Mutations in an antibody Fv against thioredoxin

The target is thioredoxin from Chloroflexota: MDNHANLFHVSDKDFKTKVLDSAEPVIVDFWATWCGPCRAIAPVYEKLSDKFQGKMGFAKMDVDQNLRTPGDYGIQAIPTIIVFKDGKEVHRMVGPHPARLEAEIEKVLATA

The starting Fv, with heavy (HC) and light (LC) chains each numbered sequentially: VH: QVQLVQSGAEVKKPGASVKVSCKGSGYTFTDYYMHWVRQAPGQRLEWIGEINPKSKLAKYNQKFKGRVTLTVDISASTAYMELSSLRSEDTAVYYCARLVRSDDYMYLDIWGQGTLVTVSS VL: DVVMTQSPLSLPVTPGEPASISCRSSQSFPEGIAKSTLNWYLQKPGQSPQLLIYGVSNRASGVPDRFSGSGSGTDFTLKISRVEAEDVGVYYCMQLGLFSSTFGQGTKVEIK

Modelled complex:
């Protein structure tokens, strides 16, 4: 279920306004429907979107439906999770284990 | 039986375009991405690009920027690769290959027989 | 820009002897990503390439058990325990990426 207020889909069309122009940091999950490891992360990502509401936005981008943005950021494997702050990439996780995701997010938020 | 059958050999002059076809049979065409790979004489395999036949979105090797177009005709279960502004360096055998994608793996399992494109004056 | 480097580029063998082919990537990948995207192909003389090994170590359907693959990180190996005359051809490792894919230079295996 995608019924999470702080979890939203982004596309090449709205990536700038929803991610780069955001006043809050935004974490972006680059994923695809066929990707088993991406599905393994999804429940944790959704739970964390609720936990960090008001502190960090949680976006998802389907790399099979969007080509420009993943190409611009050099996505070569999925899942790849990137944190954006003030319009800039500040952290990148390639193939992160679901159990480590919360700690990585806390680290990024603490050092900002 | 899963097969990819490509169009026949082509001879072209520099500056022309070529369009190679790849017809899939024995499987549901839209369930698998199609890749294109070429091999110049005596050279390594070189990836050209891929197309998702369902969405019709394509991804390209940057080397070919603007000269390659990948398309599909779903009703004919056929993929096409068009290469424009041909040069002698484009002389190669061009292959289509089907991508298997699963939770754990991605690989090219079935290849077409290849299409020789010769570019000469 | 992942570069795949194979060695040796030419491998003359005596039938019945073992052969080993090395493939090194310019970029280290987590084991799961390498497992999902590192494949080996054989191109016999005058033929199309054929899938030999997928996901580092899995033999494709119909591939004899004398072929095995291994590796992780940046270093991958294809082994043939006893080379037969039908094994001649060019062997390619391949990193299959989401937005670009790269083959190694190829290793030509031939009977000496």
């Amino acid at each position: 279920m995608d019924n999470h207020a702080n979890l939203f889909h982004v596309s090449d069309k709205d990536f700038k306004t929803k991610v780069l122009d955001s006043a809050e940091p935004v974490i972006v999950d680059f994923w695809a429907t066929w990707c088993g490891p991406c599905r393994a992360i999804a429940p944790v990502y959704e739970k964390l979107s609720d936990k960090f509401q008001g502190k960090m936005g949680f976006a998802k981008m389907d790399v099979d439906q969007n080509l420009r943005t993943p190409g611009d950021y050099g996505i070569q494997a999925i899942p790849t999770i990137i944190v954006f702050k003030d319009g800039k990439e500040v952290h990148r996780m390639v193939g992160p284990h679901p159990a480590r995701l919360e700690a990585e997010i806390e680290k990024v938020l603490a050092t900002a | 039986q899963v097969q990819l059958v490509q169009s026949g050999a082509e001879v072209k002059k520099p500056g022309a375009s070529v369009k190679v076809s790849c017809k899939g049979s024995g499987y549901t065409f839209t369930d698998y991405y199609m890749h294109w790979v070429r091999q110049a004489p005596g050279q390594r395999l070189e990836w050209i690009g891929e197309i998702n036949p369902k969405s019709k979105l394509a991804k390209y090797n940057q080397k070919f920027k603007g000269r390659v177009t990948l398309t599909v005709d779903i009703s004919a279960s056929t993929a096409y690769m068009e290469l424009s502004s041909l040069r002698s360096e484009d002389t190669a055998v061009y292959y289509c290959a089907r991508l298997v994608r699963s939770d754990d793996y991605m690989y090219l399992d079935i290849w077409g027989q290849g299409t020789l494109v010769t570019v000469s004056s | 820009d992942v570069v795949m480097t194979q060695s040796p580029l030419s491998l003359p063998v005596t039938p019945g002897e073992p052969a080993s082919i090395s493939c090194r990537s310019s970029q280290s990948f987590p084991e799961g990503i390498a497992k999902s995207t590192l494949n080996w192909y054989l191109q016999k003389p005058g033929q199309s390439p054929q899938l030999l090994i997928y996901g580092v170590s899995n033999r494709a359907s119909g591939v004899p058990d004398r072929f095995s693959g291994s590796g992780s990180g940046t270093d991958f190996t294809l082994k043939i325990s006893r080379v037969e005359a039908e094994d001649v051809g060019v062997y390619y490792c391949m990193q299959l990426g989401l937005f670009s894919s790269t083959f190694g230079q190829g290793t030509k295996v031939e009977i000496k």

All structures and affinity changes here are computed predictions rather than measurements.

The first variant, LC Gly32Asn, is expected to leave affinity about the same. This CDR-L1 glycine has no steady target contact, whereas asparagine hydrogen bonds to the backbone of target Gly95, and neighbouring LC Ile33 also settles against that residue. The added contacts bring no clear benefit, so the starting design remains the parent sequence.

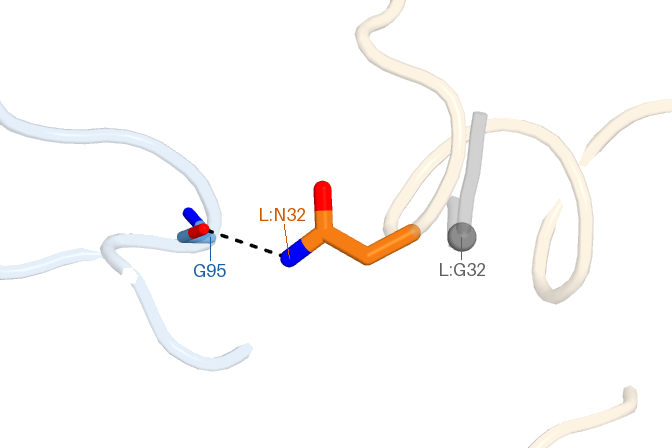
LC Gly32Asn beside target Gly95, with the old residue in gray, the new one in orange and the target in blue. In every panel, a dashed line is a polar contact in that particular model; only those that persist from model to model count as bonds in the text.

LC Ile33Leu ranks lower and is dropped. The CDR-L1 isoleucine rests against target Ala77, but with leucine the complex cannot be placed reliably. The two side chains are the same size, which suggests that the position of the branch matters.

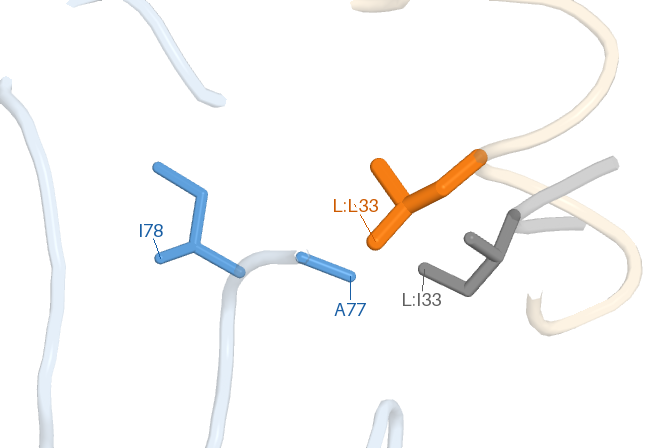
LC Ile33Leu with target Ala77 and Ile78.

HC Tyr33Met together with LC Ser100Thr is expected to reduce affinity. In the parent sequence, the CDR-H1 tyrosine hydrogen bonds to target Asp64, and the CDR-L3 serine only grazes target Gln76. Methionine has no hydroxyl to offer the aspartate, a plausible cost, but the variant's binding geometry is uncertain and the two effects cannot be separated. Neither mutation is kept.

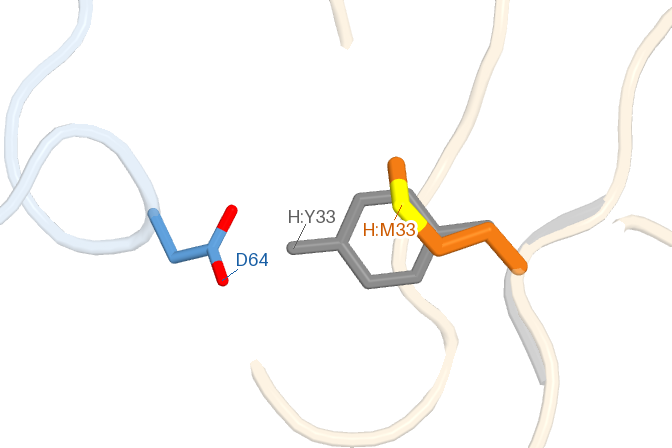
HC Tyr33Met near target Asp64, with the variant overlaid on the parent's pose.

Pairing HC Ala58Phe with LC Leu98Ile gives a variant that ranks lower. The CDR-H2 alanine makes only glancing contact with target Leu67. The CDR-L3 leucine is central, lying against target Trp34, Gln76, Ala77 and Ile78 and sharing a backbone hydrogen bond with Gln76. Branching closer to the backbone could disturb that fit, or the phenylalanine could be too bulky, but there is no dependable structure to decide between them. The parent sequence stands.

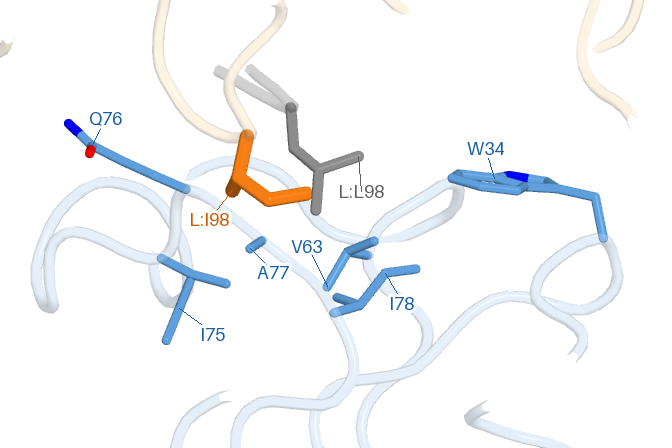
LC Leu98Ile overlaid on the parent's pose, among target Trp34, Val63 and Ile75 to Ile78.

LC Pro30Leu with LC Gly97Ser is expected to reduce affinity. The CDR-L1 proline brushes target Val94, and the CDR-L3 glycine brushes target Gln76. Such light contacts do not explain the result, and the variant has no reliable docking arrangement. Proline and glycine both influence backbone shape, so a change in loop conformation is possible. Both mutations are discarded.

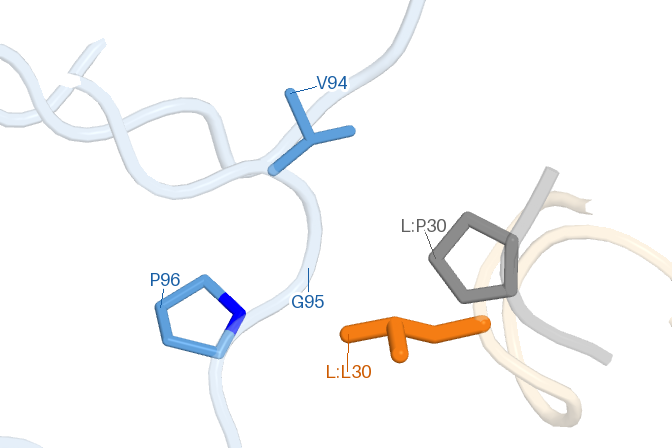
LC Pro30Leu beside target Val94, Gly95 and Pro96.

HC Met106Ser is expected to enhance affinity, and this variant becomes the parent sequence. The CDR-H3 methionine lies against target Trp34, while serine makes no consistent contact. Elsewhere, LC Ala34 comes up against target Cys35, and the salt bridge from HC Arg101 to target Asp64 disappears. One reading is that removing a long side chain lets the loops sit more comfortably around the tryptophan.

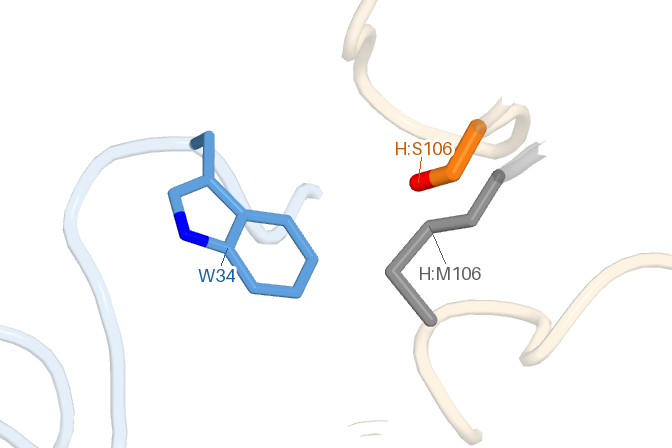
HC Met106Ser next to target Trp34.

LC Gly97Leu ranks higher and is carried forward. The glycine now has no steady contact, and leucine only just reaches target Gln76. More happens around it: LC Phe99 trades target Ile75 for Leu67, LC Leu98 makes its backbone hydrogen bond to target Gln76, and HC Arg101 recovers its salt bridge to target Asp64. The leucine may therefore work mostly by supporting a useful CDR-L3 conformation.

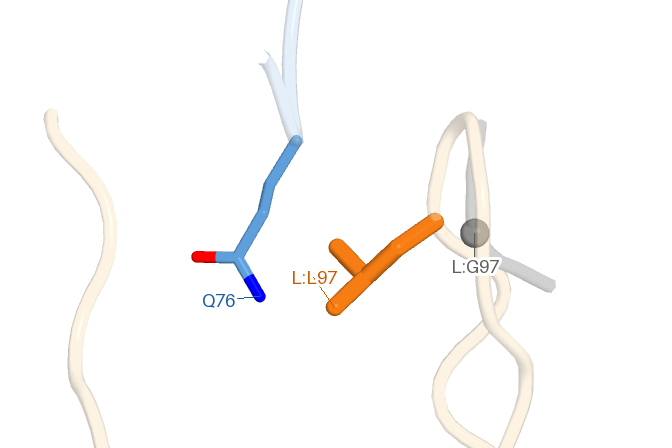
LC Gly97Leu next to target Gln76.

With HC Asp104His, predicted affinity is essentially unchanged. The CDR-H3 aspartate skims target Gly36 and Pro37, the histidine skims only Pro37, and LC Leu98 loses contact with target Ile75. The negative charge seems to matter little at this edge of the interface, and the aspartate stays.

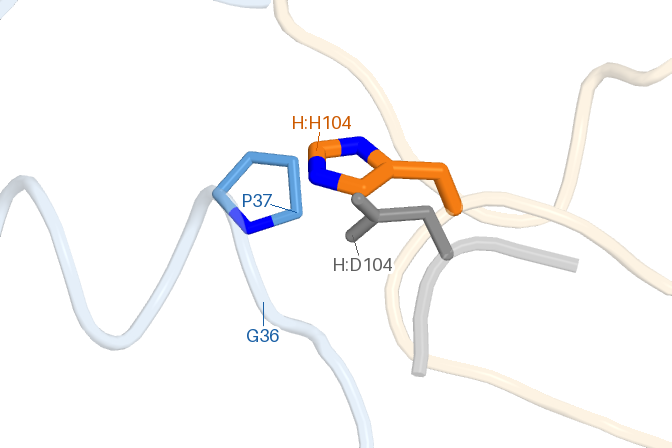
HC Asp104His near target Gly36 and Pro37.

LC Ile33Val ranks level with the parent sequence and is not adopted. Isoleucine and valine both sit against target Ala77, Ile78 and Val94, so the extra carbon appears dispensable. Both also branch at the beta carbon, unlike leucine. That may be what this position prefers, although leucine was tried in an earlier background.

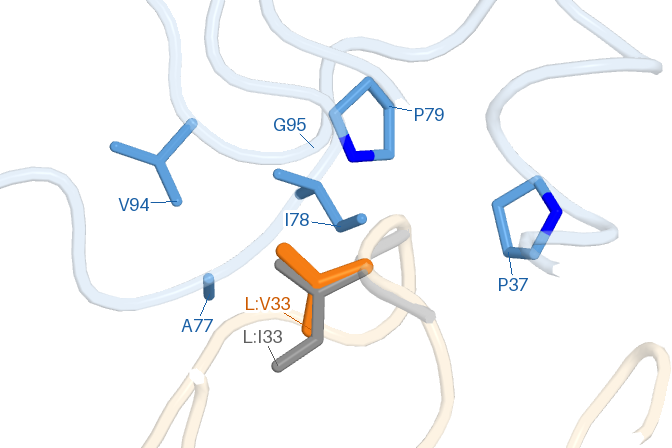
LC Ile33Val among target residues including Ala77, Ile78 and Val94.

The combination of HC Arg101Phe and LC Ala34Val is expected to reduce affinity. In CDR-H3, phenylalanine preserves the arginine's contact with target Trp34 but cannot form its salt bridge to target Asp64. In CDR-L1, valine retains the alanine's backbone hydrogen bond to target Ile78 and adds contact with target Cys35. The cost could come from a nonpolar ring near the aspartate or from crowding beside the backbone bond. Neither mutation goes forward.

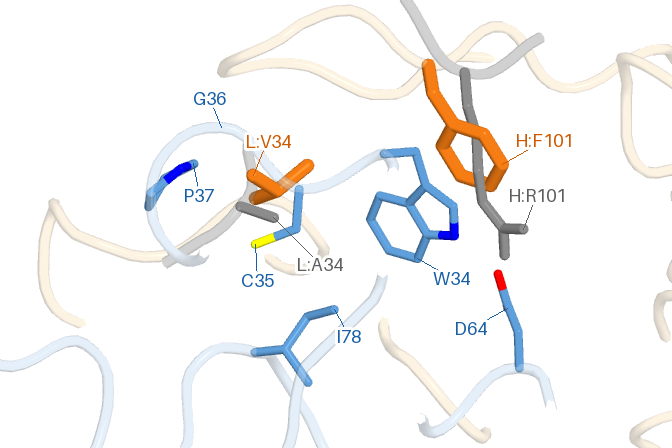
LC Ala34Val and HC Arg101Phe with target Trp34 to Pro37, Asp64 and Ile78.

HC Leu57Phe plus LC Phe99Trp ranks far lower, leaving the parent sequence in place. The CDR-H2 leucine touches target Gln65 and Leu67, but phenylalanine keeps only Gln65. In CDR-L3, tryptophan holds on to target Leu67 and Pro70 while exchanging Gly71 for Val63. LC Leu98 also shifts from target Ile75 to Ile78, and the HC Arg101 salt bridge breaks. Both mutations add bulk around target Leu67, so they probably overfill this patch, though their separate shares are unknown.

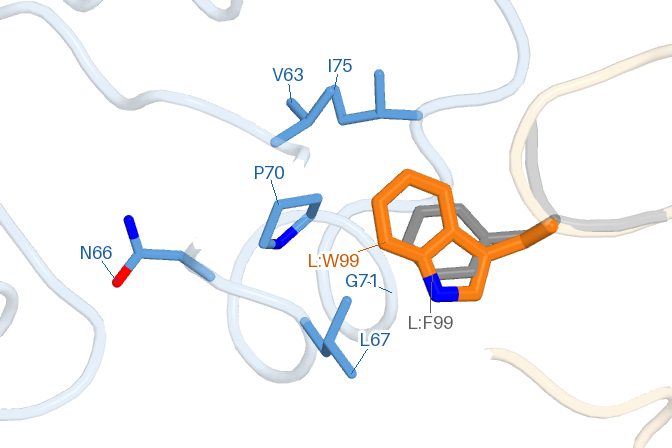
LC Phe99Trp among target residues including Val63, Leu67, Pro70 and Gly71.

LC Gly32Arg is expected to enhance affinity and joins the parent sequence. Glycine makes only marginal contact with target Pro37, Pro79 and Gly95. Arginine lies along target Pro37 and hydrogen bonds to the backbone of Gly95 and Pro96, a natural role for a long side chain tipped with donors. This appears to outweigh the loss of the HC Arg101 salt bridge and of LC Ile33's contacts with target Ile78 and Val94. Asparagine also bonded to Gly95 in the starting background, so the longer reach may be what counts.

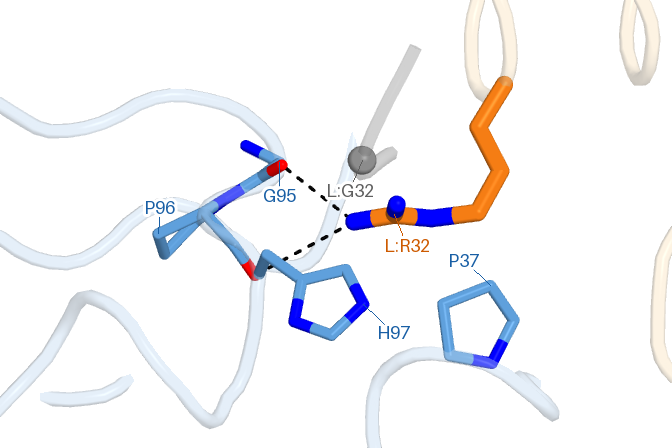
LC Gly32Arg with target Pro37, Gly95, Pro96 and His97, the old binder overlaid on the new pose.

The variant carrying HC Ser55Asn and HC Arg101His ranks higher, and both mutations are kept. Where the CDR-H2 serine hardly reaches target Asp64 and Gln65, asparagine hydrogen bonds to the Asp64 backbone and to Gln65. Histidine rests on target Trp34, as arginine did. LC Gln27 also gains a hydrogen bond to target Gln76, and LC Leu98 moves from target Trp34 to Ile75. The asparagine's bonds are an appealing explanation, but neither mutation is tested alone.

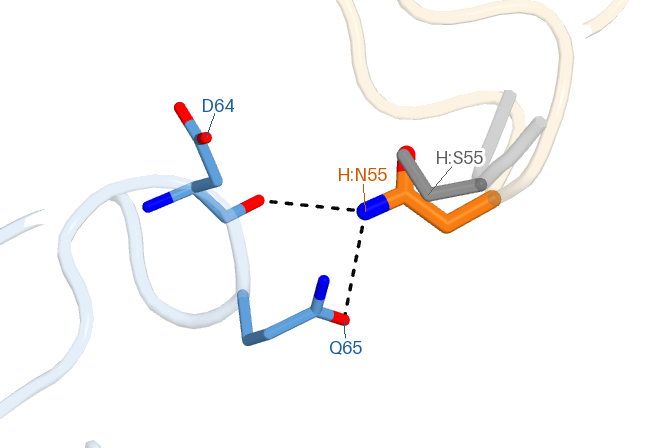
HC Ser55Asn beside target Asp64 and Gln65.

LC Pro30Thr makes little difference to expected affinity. Proline now sits against target Val94, which threonine touches only lightly, and HC Asn55 loses its hydrogen bond to target Gln65. Neither interaction seems decisive, and the proline is retained.

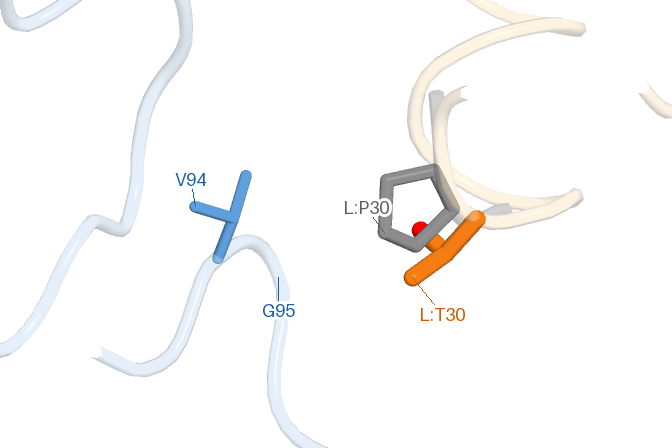
LC Pro30Thr near target Val94 and Gly95.

HC Asn55Tyr ranks about the same as the parent sequence. Tyrosine replaces the hydrogen bonds to target Asp64 and Gln65 with packing against the same residues, while LC Lys35 gains contact with target Trp34. Surface contact can apparently stand in for polar bonding here. The asparagine stays.

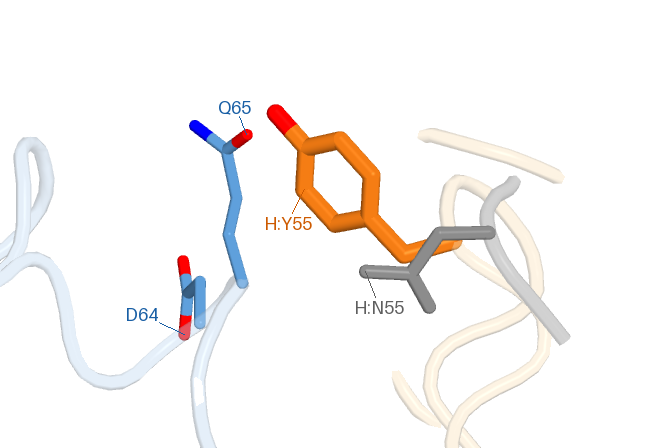
HC Asn55Tyr beside target Asp64 and Gln65.

For HC Asp104Asn, no real change in affinity is expected, and the mutation is set aside. Aspartate only brushes target Gly36 and Pro37, whereas asparagine sits more firmly against Pro37, and HC Asn55 gives up its bond to target Gln65. As with histidine, the position seems indifferent to losing its charge.

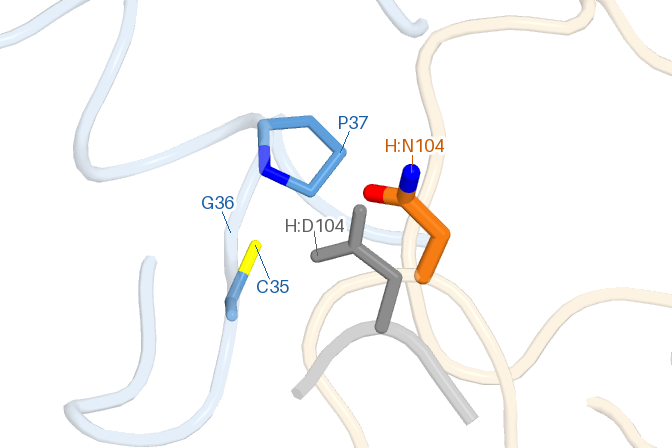
HC Asp104Asn with target Cys35, Gly36 and Pro37.

The best design overall carries HC Ser55Asn, Arg101His and Met106Ser, along with LC Gly32Arg and Gly97Leu. It ranks far higher than the start, and its interface is predicted with moderate confidence.

Its sequence is: VH: QVQLVQSGAEVKKPGASVKVSCKGSGYTFTDYYMHWVRQAPGQRLEWIGEINPKNKLAKYNQKFKGRVTLTVDISASTAYMELSSLRSEDTAVYYCARLVHSDDYSYLDIWGQGTLVTVSS VL: DVVMTQSPLSLPVTPGEPASISCRSSQSFPERIAKSTLNWYLQKPGQSPQLLIYGVSNRASGVPDRFSGSGSGTDFTLKISRVEAEDVGVYYCMQLLLFSSTFGQGTKVEIK

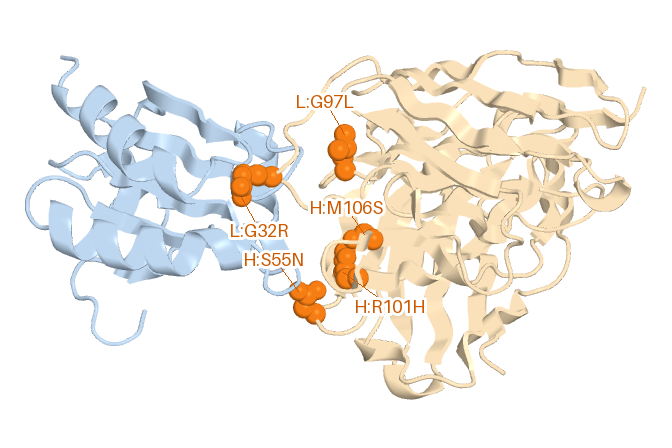
The final complex, with the target in pale blue, the binder in pale orange and side chains that differ from the start as orange spheres.

Against this thioredoxin, the predictions favor a closely fitted hydrophobic core supplied mainly by the light chain. LC Leu98 covers target Val63, Ile75 and Gln76, LC Leu97 adjoins Gln76, and LC Phe99 covers target Leu67, Pro70 and Gly71. Isoleucine or valine at LC 33 suits target Ala77 and Ile78. Backbone hydrogen bonds from LC Leu98 to target Gln76 and from LC Ala34 to target Ile78 hold the same target loop.

Around that core, they favor HC Tyr33 bonding to target Asp64, asparagine or tyrosine at HC 55 beside target Asp64 and Gln65, and HC Leu57 and Lys59 against target Leu67. Near target Trp34, the preferred design has histidine at HC 101 and a small serine at HC 106, and it does without the salt bridge to Asp64. Arginine is favored at LC 32, though its exact contacts vary, and in the final model it lies against target Gly95 and His97. HC 104 tolerates histidine or asparagine, and LC 30 tolerates threonine.

The predictions argue against leucine at LC 33 and, most strongly, against enlarging HC 57 and LC 99 together. Replacing HC Tyr33, LC Ala34 or LC Leu98, or putting phenylalanine at HC 101, also calls for caution, although each of those ranks lower only as part of a pair.